# Antibody Fv substitutions at the surface of a YjgF-like protein

The target is a YjgF-like protein from Penicillium: MSPNFPLRTRGFSSNGPKTLVTSVQTNEAYAPFAHYSQAIKAAGQVWLSGQIPADAEGNLIKGTMAEQTQAIIQNTEAILKASGTGLERVVKVVVYVKDADVMPEFASVYDAAFPHRPARSMVEVSKLPAGVDIQVDFIAVV

The starting Fv, numbered sequentially along each chain, is: VH: QVQLVQSGAEVKKPGASVKVSCKAFGYDFTNYYIHWVRQAPGQGLEWVGWIYPGDGKTRYAQKFQGRVTMTRDTSISTAYMELSRLRSDDTAVYYCARSVVLNPDLLRSWGQGTMVTVSS VL: DIQMTQSPSSVSASVGDRVTIACQASQVFDGSLNWYQQRPGKAPQLLIYATSLLRSGVPSRFSGSGSGTDFTLTINSLQPEDFATYYCQQFDDGILTFGGGTKLEIK

Backbone model:
């Protein structure tokens, strides 16, 4: 009875089919390595966890920014496929980099994958998970 | 193409030590955890510990603390497990297994096992 | 350390049966629950990870579920090649613990 309350999140619908929230998982992208889902589907949208450059078995991709970006896009595509959608349906992208000077090389791979030009922000940060140089957030519609 | 090849079977007397090797192929040895897991005949799996070859850090199961030492030689991509003051209940197959930094809990690749027999 | 208790310790079943294996943790842990399959004379192999994700190549008749301290592995429509011992495994704060194992024997 002594609740040190972790706030229990009840953002899900409790009254029938208003907003269904479902988690997405696939073995074609690396497994979560903390308390999160690879993606969440809700309200006709897919919200992906931050994508870092790793393969489906969790091996970090240590190479050029172009190679790292390719790995991120491959994981993102696998998660979107498991969500019932694809790269062409991405509407928002947030790019986190340790050094903004990598952006031209990132763009050399990114631009071909996203010809529809989703809304995008870029942020330079001091630290990223697993010490990676880049992480990208994606939101898509189903 | 990831392969872990272990040293051959050992027969030891009580009180001796044994050192089992695990040679890694097909990947960058310094960027992956190596776990050691043993299995006594007819029994279940028992985790012994892990080493991270990149920096040599280790973690041991409490049961083996003080009797086990895990080391590595990065020049030949080989991990070692040494168990001292052997007793008959240390008779087991000893496996090495590899996991990635992101998911240190996932033992995706295993060596073939090394039988260690401790008998008087 | 967290202890993992599997039940039953062994089970006999026929081809086509549904088998459920339980795994219980001694306390809630901040990590995933994984399952391994070990065929006689072979090293263990990762089967299920993150509680419910099948490793690539694992047939869909296998499933995992659970939360908190209680987890299950289910095999639907048991096949002869499923004869093996199954282990659950947790990892928390750098410590890895296996369950005691469940030996599945096919009648």

All structures and binding outcomes here come from computation, not measurement.

## The CDR-H3 tip and the flanking loops

Step 1, VH L102V + N103Q, gives a much poorer predicted binder than the starting template. In that template, VH L102 rests against target F33, I52, G58 and L60, while VH N103 hydrogen-bonds to the backbone of target P32. The variant cannot be placed reliably. A shorter hydrophobic side chain or a longer amide could each spoil the fit.

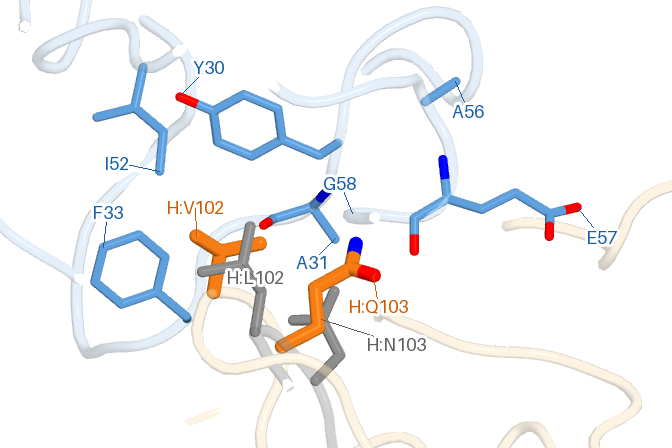
VH L102V + N103Q near target Y30, F33 and I52, with old side chains gray, new ones orange and target residues blue. Only one of the repeated predictions is pictured each time, with dashes for its possible hydrogen bonds; the description keeps to bonds found in a majority of the models.

With VH N31D + VL L53I in step 2, predicted affinity increases. VH N31 only grazes target K62, whereas the negatively charged aspartate forms a salt bridge with it. VL I53 keeps the contact with target Q25 and trades T26 for N27, and VL S52 gains a backbone hydrogen bond with target Q25. The charge pair is a plausible cause, but neither substitution is tested alone. Both enter the template.

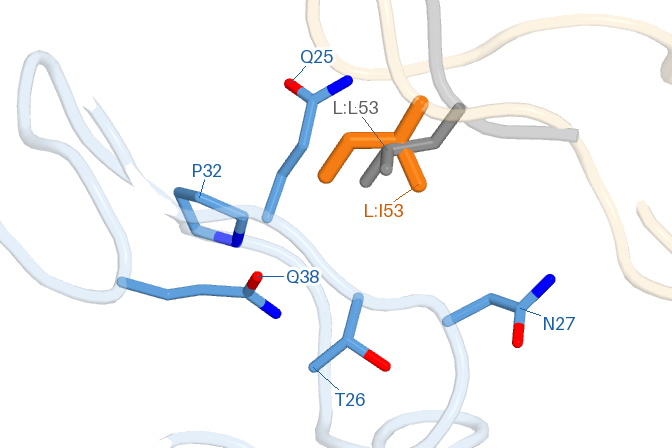
VL L53I beside target Q25, T26 and N27.

Step 3 is VL R55N, and predicted affinity falls sharply. The arginine hardly meets target N27, yet without it no dependable binding pose emerges. Direct contacts do not explain the loss.

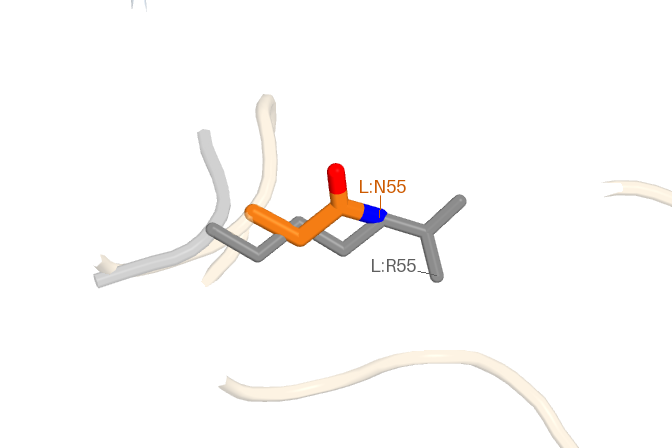
VL R55N, with no target residue near enough to draw.

## CDR-L1 and the target loop around P32

VL S32Y, in step 4, is expected to make a stronger binder. The serine has no consistent target contact, but the tyrosine lies against target P32 and hydrogen-bonds to the backbone of target Y36. Aromatic rings pair well with proline, and this one seems to span a gap that serine cannot. It joins the template.

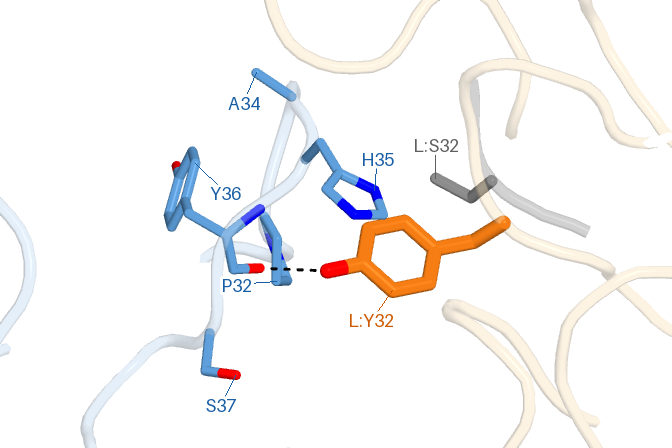
VL S32Y with target P32, A34 and Y36.

Step 5 combines VH R108Y + VL Y32M, and predicted affinity decreases greatly. In the template, VH R108 leans on target E57, while VL Y32 engages target P32 and Y36. The variant has no trustworthy pose. Losing a positive charge beside the glutamate may matter, as may losing the ring and hydroxyl at VL 32.

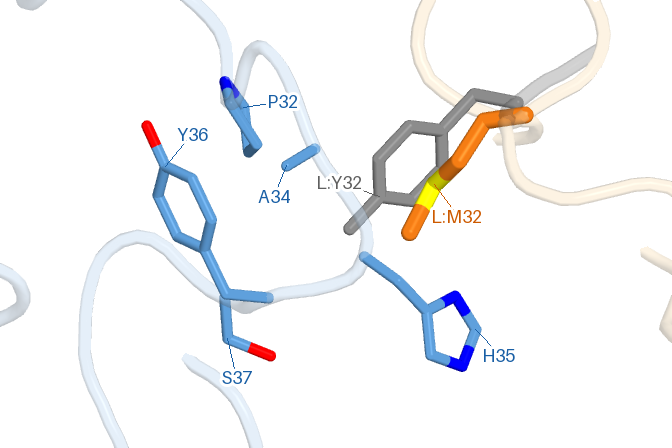
VL Y32M near target P32, H35 and Y36.

## The hydrophobic patch and its surroundings

VH L102W makes step 6 a far poorer predicted binder. The template's leucine touches target Y30, F33, I52 and G58. Tryptophan keeps Y30 and I52 but gives up F33 and G58 for target P129 and Y36, hydrogen-bonding to the latter. VH Y32 also exchanges its hydrogen bond to target N59 for one to the L60 backbone, while VH R98 picks up N59. The bulky indole apparently cannot sit where leucine does, and the new contacts do not compensate.

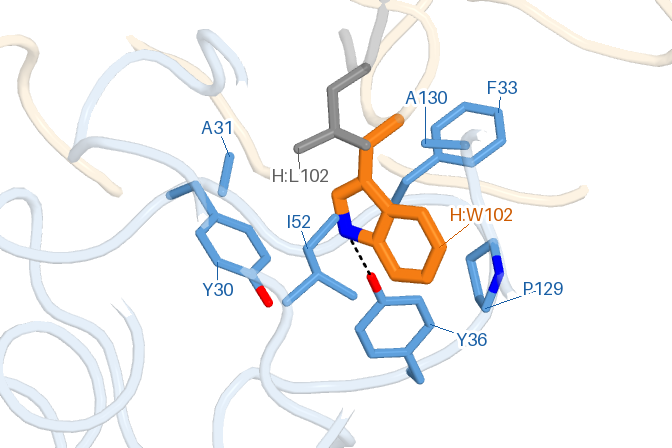
VH L102W among target Y30, F33, Y36, I52 and P129.

In step 7, VH V100N leaves predicted affinity essentially unchanged. Asparagine retains the contact with target G58 and adds a hydrogen bond to the backbone of target E57, and VH V101 now touches target L60. The cost of stripping water from the amide may cancel these gains. The template keeps valine.

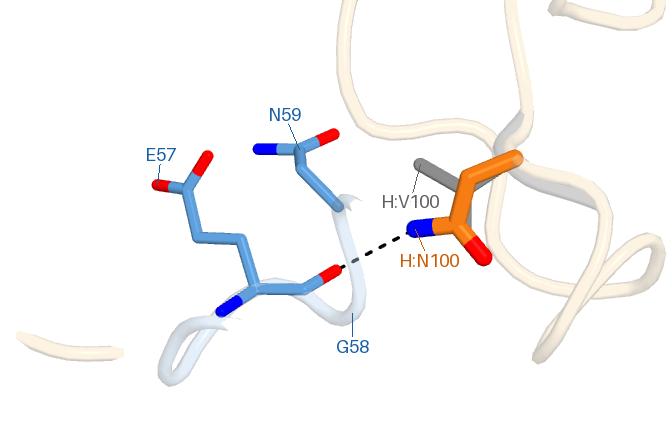
VH V100N beside target E57, G58 and N59.

Step 8, VH V100L + VL Y32W, is expected to be a much weaker binder. Both substitutions enlarge side chains already touching the target, at G58 and P32 respectively, and the tyrosine hydroxyl disappears. Crowding is possible, but there is no credible pose to confirm it.

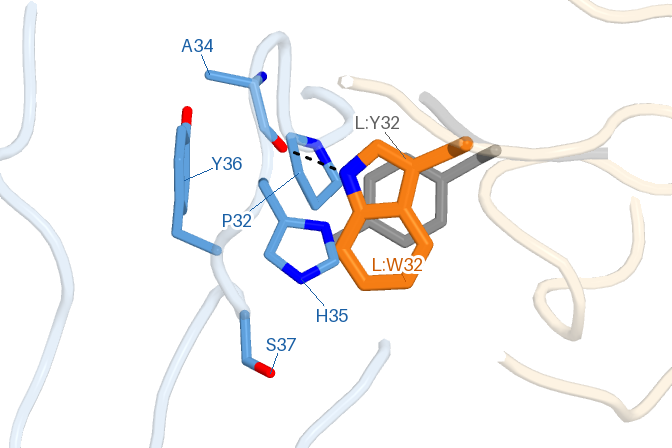
VL Y32W with target P32, A34 and Y36.

For VL Y32H + S56R in step 9, predicted affinity stays about level. Histidine keeps a ring against target P32, touches target A34, and hydrogen-bonds to the backbone there instead of at Y36. VL S56 only brushes target N27, while the arginine forms a salt bridge with target E28. Both substitutions could be neutral, or one could offset the other. Neither is carried forward.

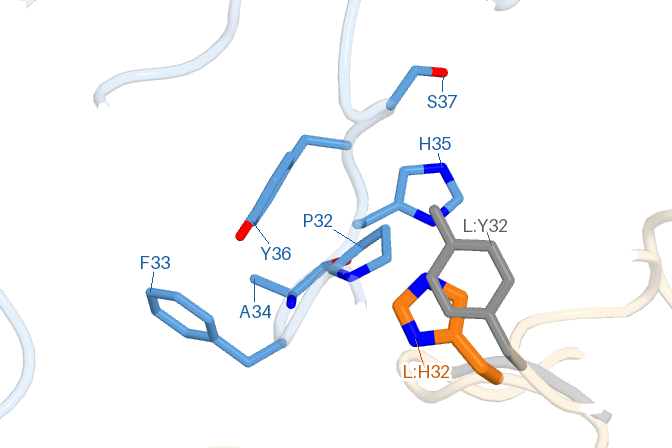
VL Y32H near target P32, A34 and Y36.

Step 10 brings VH V100Y + L102E, and predicted affinity falls steeply. A large ring replaces the valine next to target G58, and a carboxylate replaces the leucine facing target Y30, F33 and I52. The variant's placement is uncertain. Burying a charge there is probably costly, though the tyrosine may contribute too.

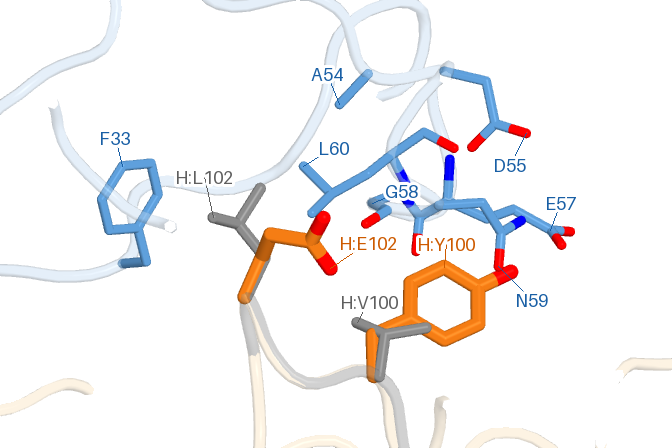
VH V100Y + L102E laid onto the template's pose, near target F33, G58 and L60.

Step 11 tests VH L102V alone and yields a much poorer predicted binder. Valine still meets target F33 and G58 but no longer reaches Y30 or I52. One carbon smaller than leucine, it seems to leave the patch underfilled. This could be enough to account for step 1, so the effect of VH N103Q remains unknown.

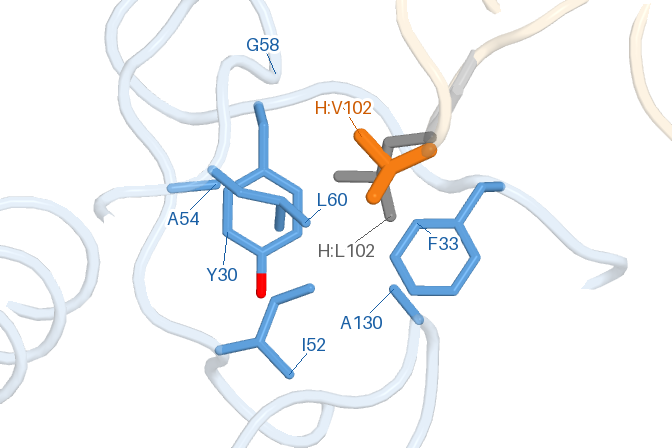
VH L102V among target Y30, F33, I52 and G58.

With VH L102F + VL S52L in step 12, predicted affinity decreases sharply. Phenylalanine retains the leucine's partners and adds target A54 and L60. VL L52 touches target Q25 but cannot make the serine's side-chain hydrogen bond. The Fv shifts, and hydrogen bonds rearrange around target E57, N59 and L60. The ring's bulk, the missing hydroxyl or both may be responsible.

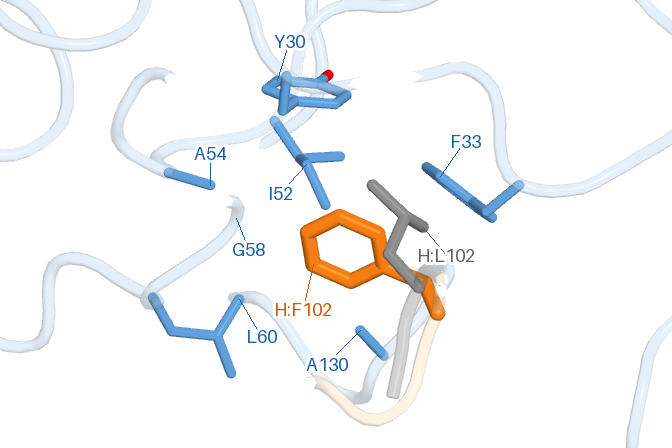
VH L102F near target Y30, F33, A54 and L60, with the old binder laid onto the new pose.

Step 13 is VH V100T + L102I, and predicted affinity rises. Threonine, shaped much like valine, stays against target G58 and adds a hydrogen bond to its backbone. Isoleucine has leucine's volume with different branching, and it contacts target L60 as well as Y30, F33, I52 and G58. Preserving size while refining the fit seems to suit this site, although the two contributions cannot be separated. The template takes both.

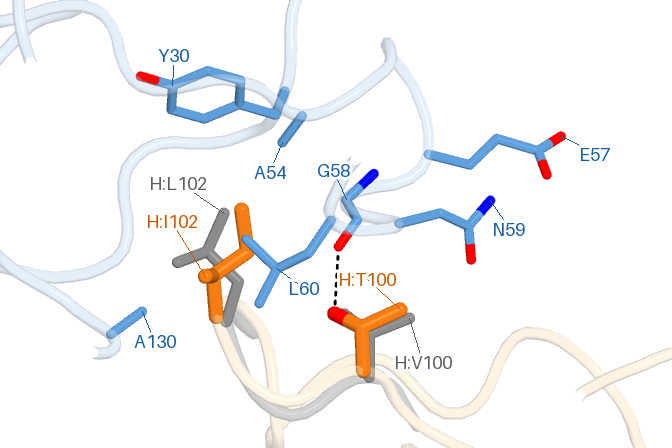
VH V100T + L102I beside target Y30, G58 and L60.

## The edges at target Q25 and E57

Step 14, VH R108Y + VL I53T, is expected to be a far weaker binder. Tyrosine touches target E57 as arginine does, but without the complementary charge. Threonine stays against target N27 and replaces the isoleucine's packing at target Q25 with a hydrogen bond. The pose also moves. VH R108Y is shared with step 5, which makes it a suspect, but it is never isolated.

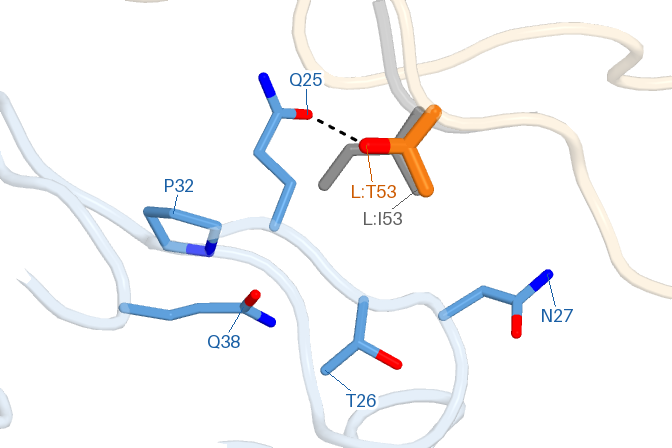
VL I53T with target Q25, T26 and N27.

VH R108K + VL L54N, in step 15, gives a poorer predicted binder. Lysine forms a salt bridge with target E57, where arginine simply lies alongside, and VL 54 keeps its backbone hydrogen bond to target N27. These contacts offer no clear reason for the decline, and the template stands.

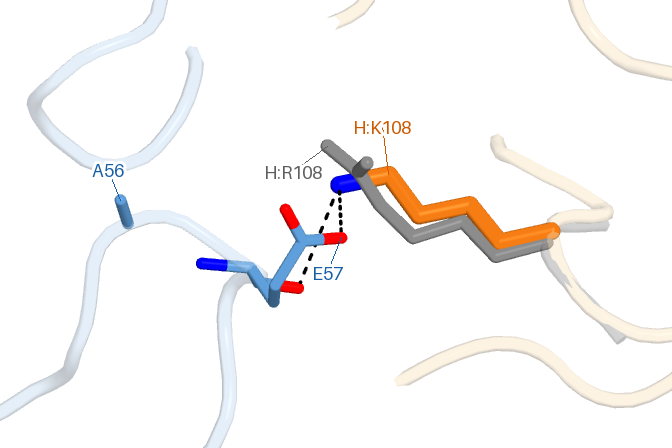
VH R108K beside target A56 and E57.

## The whole interface

The best design comes from step 13 and carries VH N31D + V100T + L102I with VL S32Y + L53I. It has a confidently modelled interface and is expected to be a much stronger binder than the start.

Its sequence is: VH: QVQLVQSGAEVKKPGASVKVSCKAFGYDFTDYYIHWVRQAPGQGLEWVGWIYPGDGKTRYAQKFQGRVTMTRDTSISTAYMELSRLRSDDTAVYYCARSTVINPDLLRSWGQGTMVTVSS VL: DIQMTQSPSSVSASVGDRVTIACQASQVFDGYLNWYQQRPGKAPQLLIYATSILRSGVPSRFSGSGSGTDFTLTINSLQPEDFATYYCQQFDDGILTFGGGTKLEIK

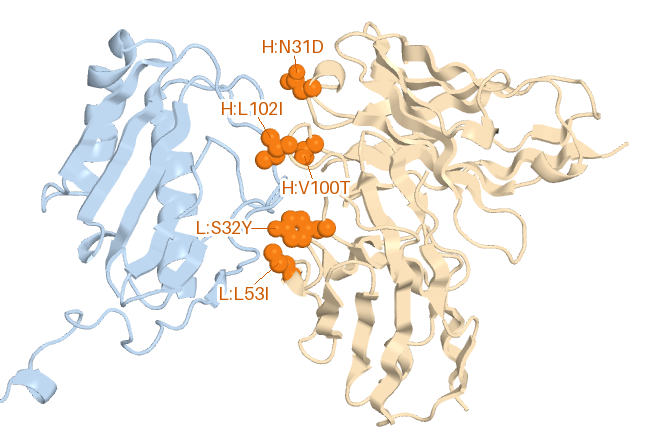
The final complex, with the target pale blue, the binder pale orange and side chains that differ from the start as orange spheres.

The predictions favor a medium-sized aliphatic residue, isoleucine or leucine, at VH 102, facing target Y30, F33, I52, G58 and L60. Valine and tryptophan each sharply lower predicted affinity, as do the pairs containing phenylalanine or glutamate. Nearby, they favor a compact VH 100, such as threonine bonding to the target G58 backbone. At VL 32, tyrosine suits target P32 and Y36, and histidine appears tolerable alongside VL S56R.

Around this core, the favored design sets an acid at VH 31 against target K62, tyrosine at VH 32 against target N59, and asparagine at VH 103 against the target A31 backbone. VL S52, I53 and the L54 backbone hold target Q25 and N27. The predictions support keeping VL R55 and, less directly, VH R108. They argue against changing the size of VH 102 and, on paired evidence only, against bulky residues at VH 100 or methionine and tryptophan at VL 32.